Side-chain substitutions in a nanobody designed against Drosophila Nup98-Nup96

The target is the peptidase S59 domain of the nuclear pore complex protein Nup98-Nup96 from Drosophila melanogaster.

Target sequence: RVGYYTIPSLDDLRSYLAEDGSCVVPNFTVGREGYGNVFFGKEMDVAGLNLDEIVHFRNKEIIIYPDDENKPPIGQGLNRDAQVTLDQVWPLDKTKHEAIKDPQRLLEMDWEGKLRRVCDKNDTRFIEYRPETGSWVFRVKHF

Starting nanobody (VHH), numbered sequentially along the chain: ELQLVESGGGLVQAGGSLTVSCAASGFTISRITIGWSRQAPGKERELVAGITVRGETNYADTVKGRFTISRDNAKNTLYLQMNSLKPEDTAMYYCARLGRGKIGLEGEFYWGQGTQVTVSG

Structure prediction before any mutation:
Amino acid sequence: RVGYYTIPSLDDLRSYLAEDGSCVVPNFTVGREGYGNVFFGKEMDVAGLNLDEIVHFRNKEIIIYPDDENKPPIGQGLNRDAQVTLDQVWPLDKTKHEAIKDPQRLLEMDWEGKLRRVCDKNDTRFIEYRPETGSWVFRVKHF
Amino acid sequence: ELQLVESGGGLVQAGGSLTVSCAASGFTISRITIGWSRQAPGKERELVAGITVRGETNYADTVKGRFTISRDNAKNTLYLQMNSLKPEDTAMYYCARLGRGKIGLEGEFYWGQGTQVTVSG
Repeated sequence: RVGYYTIPSLDDLRSYLAEDGSCVVPNFTVGREGYGNVFFGKEMDVAGLNLDEIVHFRNKEIIIYPDDENKPPIGQGLNRDAQVTLDQVWPLDKTKHEAIKDPQRLLEMDWEGKLRRVCDKNDTRFIEYRPETGSWVFRVKHF
Repeated sequence: ELQLVESGGGLVQAGGSLTVSCAASGFTISRITIGWSRQAPGKERELVAGITVRGETNYADTVKGRFTISRDNAKNTLYLQMNSLKPEDTAMYYCARLGRGKIGLEGEFYWGQGTQVTVSG
């Protein structure tokens, strides 16, 4: 899919293949350029995962395992503790139909405070907000 | 209207057993990943047990072997059987849709109001 990437790259993942068919990778990342990424900080076996079916970045949102019938138990596959970054998350100026990107305006409207409240509502842990890229970083225990 | 309503909490002596239940309305629990979380005073909410659409279960290490999650699809009700209870199991127990769906500014994450379980030793 266009704009999607992994770290390590798909080509580099071959160096992690074991003889038993497992592919245990530290610090695995799946992302979409311009949208965000999801980072898995612990070693995990990524063998057999169909990332195109599992990972979906859309504007200001992520979906991991869109079909609950295909979602593994918590702790398996990509349904695990992860850090999510969503890029270009700015509020909309309804009058101009444009994103509000000015850091002073974002501070005055308490945009970070809004994002913290959304994290609380969604049972996620707020990490940081970078207004320059609109990057909203938070941690989830599972998907 | 979508609702998750927990019941069955109460006071129990250490070593005892208790079953909590969660009645769902507005959605079908057999079509979602659903489970139990708990929150003790001053602590973060932690996942206790979950059950997938396919019926696969998972448990926190602190409750494995003592707790059993199950569901009755005909009654649209989720259960947690808690055995060999310890004082550290004291918490507010919540059922929740564990599948997060969309994560972003507008999520699809649902919780119940909770039922209190108190284990005295």

All structures and changes in binding described here come from computational predictions for each variant, not from measurements.

Round 1 makes the binder substitutions N58I/L105P, in CDR2 and CDR3 respectively. The starting design cannot be placed reliably on the target, so neither original residue has an assignable partner. The variant is predicted to bind about as well as the start, which remains the incumbent. A more hydrophobic side chain and a backbone-restricting proline leave the placement unresolved.

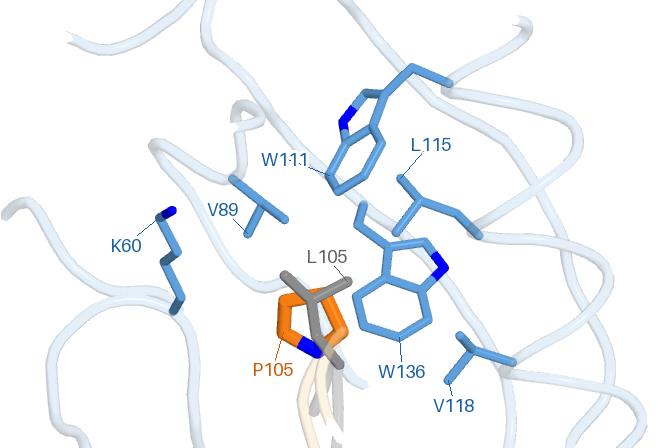
L105P in round 1, with the old side chain gray, the new one orange, and target residues K60, V89, W111, L115, V118 and W136 blue. Dashes in these pictures mark polar contacts in a single prediction; the description keeps to bonds found in a majority of the models.

Round 2 combines R54K/L105P/F109Y, the first in CDR2 and the others in CDR3, again without known contacts. Under these substitutions, predicted affinity holds steady. Lysine keeps the positive charge and tyrosine the aromatic ring, and no dependable pose emerges.

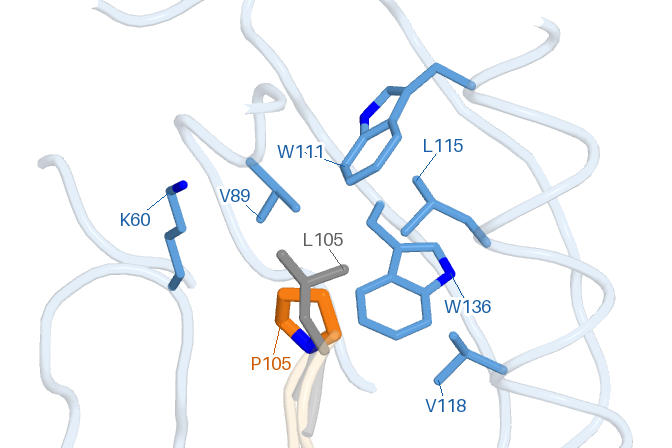
L105P in round 2, shown with target K60, V89, W111, L115, V118 and W136.

Round 3 tests N58L alone, replacing a CDR2 amide with a hydrocarbon of similar size. In the model, this seems not to matter for binding. Whether the leucine reaches the target is uncertain.

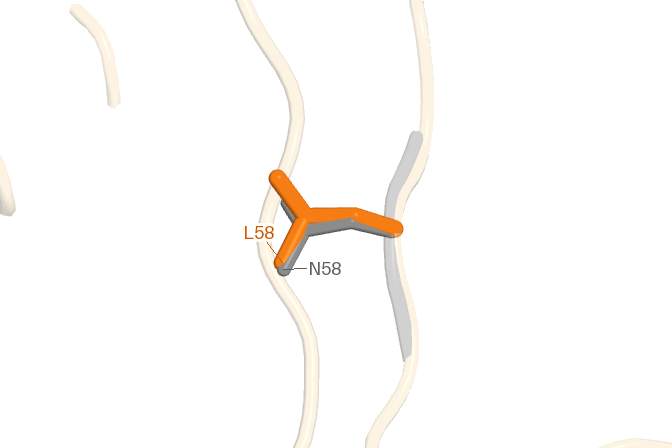
N58L, with the old binder superimposed on the new pose and no target residue near enough to draw.

Round 4 applies E56S/L105P/F109Y, removing a negative charge from CDR2 alongside the two CDR3 changes. The result is predicted to be on par with the incumbent. Its orientation on the target remains undefined.

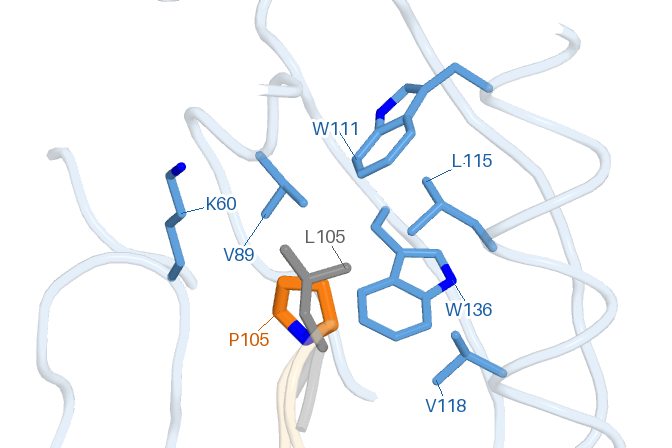
L105P in round 4, beside target residues including V89, W111 and W136.

Round 5 uses E56S/N58D/L105P, which in effect moves that CDR2 charge from position 56 to 58 while adding the proline. Computed affinity stays about level. There are no trustworthy contacts from which to read a reason.

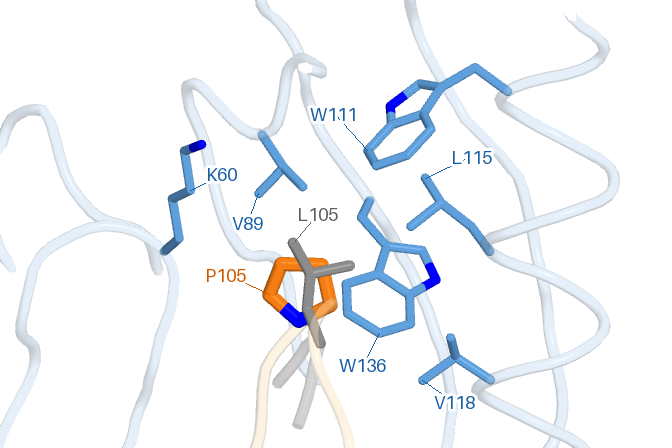
L105P in round 5, drawn with target K60, V89, W111, L115, V118 and W136.

Round 6 introduces G101W, exchanging a flexible CDR3 glycine for the largest aromatic side chain. This seems to make little difference to modelled binding. The added bulk does not settle the nanobody in any one position.

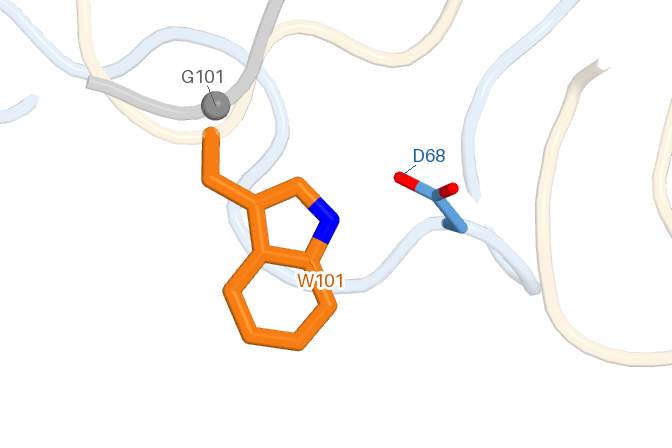
G101W, shown with target D68.

Round 7 makes T52D/K102F/L105I, adding an acid to CDR2, and in CDR3 trading a lysine for a ring and a leucine for its isomer. The variant is expected to bind much as the incumbent does. Its pose is too uncertain to interpret.

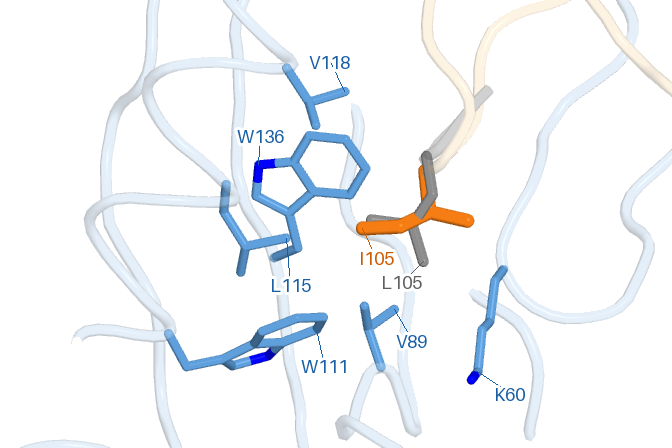
L105I, with target K60, V89, W111, L115, V118 and W136.

Round 8 tests V53K, putting a long, positively charged side chain in place of a small hydrophobic one in CDR2. Predicted affinity is essentially unchanged, and the placement is still doubtful. None of the substitutions so far is carried forward.

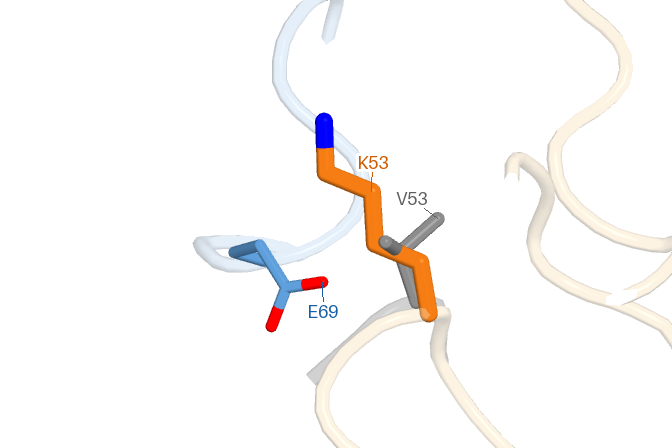
V53K near target E69, with the old binder overlaid on the new pose.

Round 9 combines R31K/G99S/E108R, the first in CDR1 and the others in CDR3, at positions with no assignable contacts in the incumbent. The set seems to help predicted binding, and this variant becomes the incumbent.

A well-defined pose now appears. Binder K31 lies against target D67 and E69, forms main-chain hydrogen bonds with the backbone of D68 and E69, and hydrogen-bonds to N70. The new serine at binder position 99 hydrogen-bonds to target D68, while binder R108 rests on target N122 and bonds to its backbone. Serine offers a hydroxyl that glycine lacks, and replacing glutamate with arginine may suit a site rich in acids. Because the substitutions arrive together, none can be credited individually.

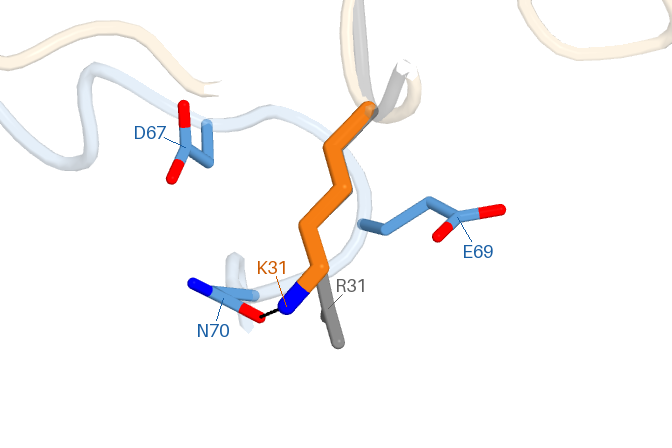
R31K with target D67, E69 and N70, the old binder superimposed on the new pose.

Round 10 adds G107A in CDR3, where the glycine only grazes N122 on a target helix. The variant is predicted to be a far better binder and replaces the incumbent.

The alanine also makes only marginal contact with N122, so direct packing does not explain the gain. Elsewhere, binder L98 comes to rest on target I74, binder R54 hydrogen-bonds to target N70, and framework R45 gains a backbone hydrogen bond to target K141, while binder G104 loses one to N122. Alanine permits fewer backbone conformations than glycine and plausibly holds CDR3 in a shape that seats the whole nanobody better.

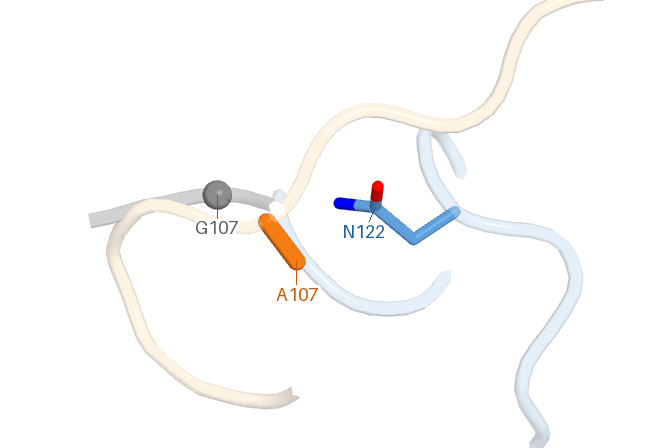
G107A, shown with target N122.

Round 11 alters CDR2 with T52Y/R54N/N58M. In the incumbent, T52 and N58 lie against P73 and I74 of a target loop, respectively, and R54 hydrogen-bonds to target N70 and the backbone of E69. Under these substitutions, predicted affinity falls sharply, and the incumbent stands.

Y52 keeps the contact with P73 and adds a hydrogen bond to the I74 backbone, but neither N54 nor M58 engages the target consistently. Binder L47 leaves I74, V53 leaves target D68, and R45 loses its bond to target K141. Salt bridges form from binder E44 to K141 and from binder K102 to target E61, as does a main-chain bond between binder L105 and target K60. The decline may reflect poorer coverage of I74 and the removal of a positive charge beside the acidic helix, although the effects cannot be separated.

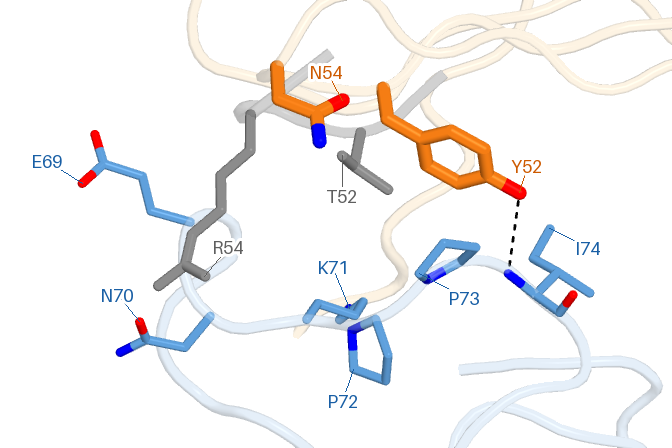
T52Y/R54N, with the target stretch from E69 to I74.

Round 12 makes V53Y/L98Y/R108K. V53 in CDR2 sits against target D68 and E69. In CDR3, L98 contacts target I74 and H142, with a backbone hydrogen bond to the latter, and R108 by now only brushes target N122. The combination seems to hurt modelled binding severely and is not kept.

Y53 retains only E69, Y98 retains only its packing against H142, and K108 stays peripheral. Binder T52 loses target P73, and binder R54 loses its bonds to E69 and N70, while the links from binder K102 and L105 to target E61 and K60 reappear. One reading is that the tyrosines are too bulky for sites that fit smaller aliphatic residues and displace their neighbours.

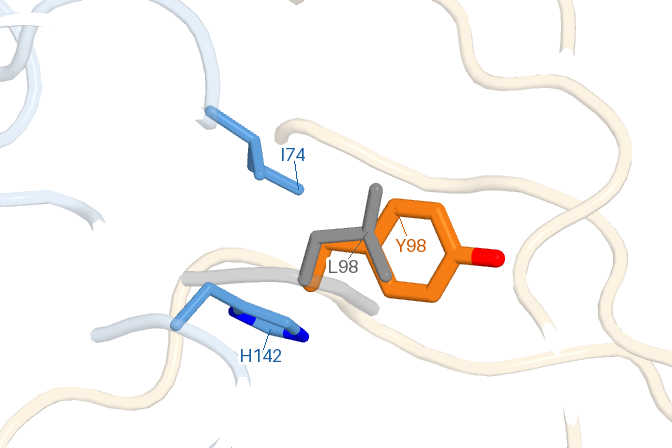
L98Y, shown with target I74 and H142.

Round 13 applies E56M/G101Y/A107T. E56 in CDR2 rests on target P73; in CDR3, G101 lightly touches target I62, I63 and K71, and A107 skims target N122. The variant is predicted to be a much poorer binder than the incumbent, which is retained.

M56 still meets P73, Y101 reaches target P66, and T107 lies against N122 with a backbone hydrogen bond. Binder W111 gains contact with target D123, and binder K102 pairs with target E61 but also approaches the like charge of target R58. Meanwhile, binder R97 loses its salt bridge to target D68, and binder L98 and S99 separate from target I74 and K71. Larger side chains at 101 and 107 may reshape CDR3, gaining local contacts at the expense of the wider fit.

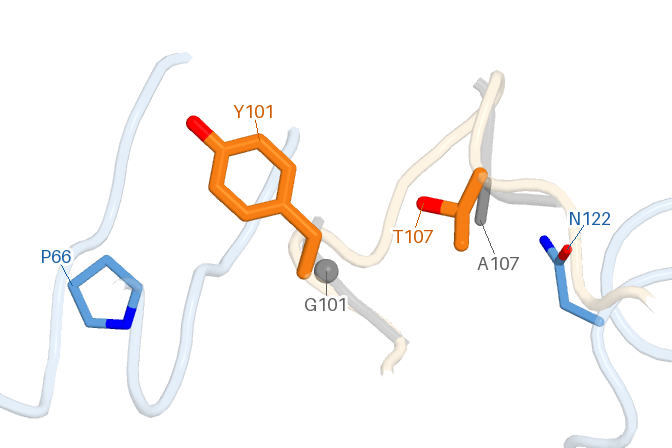
G101Y/A107T, with target P66 and N122.

Round 14 tests I32T/R54K. I32 in CDR1 is at the edge of contact with target D68, and R54 in CDR2 hydrogen-bonds to target N70 and the E69 backbone. Under this pair, computed affinity goes up, and both substitutions are kept.

T32 now hydrogen-bonds to D68, whereas K54 makes only slight contact with E69 and N70. Binder S99 exchanges packing for a hydrogen bond with target K71, binder F109 gains contact with target H142, and the salt bridge from binder R97 to D68 disappears. A hydroxyl probably suits the D68 carboxylate better than a hydrocarbon does, though I32T is not tested alone. The hydrogen bonds of R54 and the R97 salt bridge appear dispensable here, which cautions against blaming the earlier declines on their loss alone.

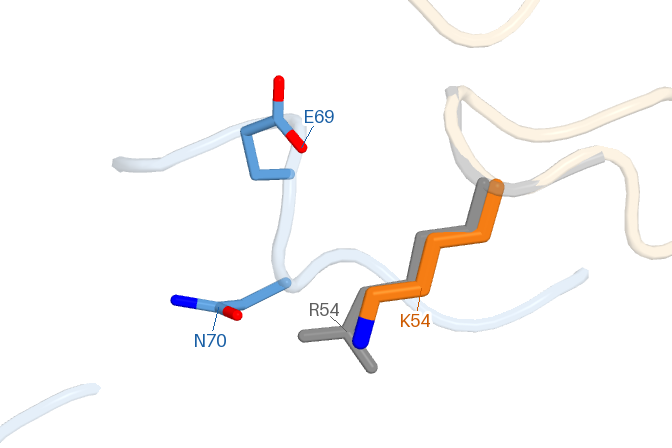
R54K, shown with target E69 and N70.

The best design overall is that of round 14, carrying R31K/I32T/R54K/G99S/G107A/E108R. It has a confidently modelled interface and is predicted to bind far better than the start.

Final sequence: ELQLVESGGGLVQAGGSLTVSCAASGFTISKTTIGWSRQAPGKERELVAGITVKGETNYADTVKGRFTISRDNAKNTLYLQMNSLKPEDTAMYYCARLSRGKIGLEARFYWGQGTQVTVSG

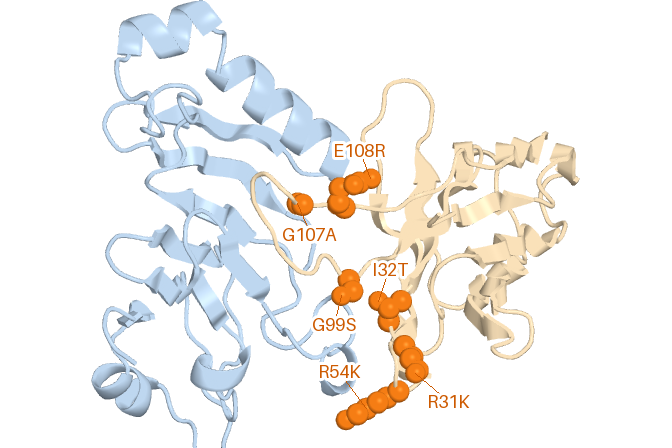
The final complex, with the target pale blue, the binder pale orange, and side chains that differ from the start as orange spheres.

At the target's acidic helix, the predictions favor small hydrogen-bond donors facing D68, supplied by binder T32 and S99, with a compact V53 against D68 and E69. Lysines at binder positions 31 and 54 may complement the local charge, although neither is a firm contact in the final model. On the adjacent loop, binder T52 and E56 cover target P73, while L47, N58 and L98 surround target I74. Packing on I74 increases in the large gain of round 10 and is partly lost in every large decline, which suggests preserving it, with leucine at 98.

CDR3 carries most of the remaining interface. Binder R100 hydrogen-bonds to the backbone of target N122, D123, H142 and F143, and binder R108 and the aromatic F109 also engage N122. Binder K102 lies along target E61 and I63. Aliphatic residues meet the hydrophobic surface: binder I103 pairs with the backbone of target I62 and contacts F138 and F143, and binder L105 sits against target V89, W111 and W136. The clearest single preference is for alanine over glycine at binder position 107.

The predictions disfavor the combinations that put tyrosine at binder positions 52, 53, 98 or 101 in the established pose, though no such substitution is isolated. They also give little reason to pursue a salt bridge from binder K102 to target E61, which appears in each of the much poorer variants. What they favor is modest side-chain change that supplies polar partners to D68 while keeping the packing around I74 intact.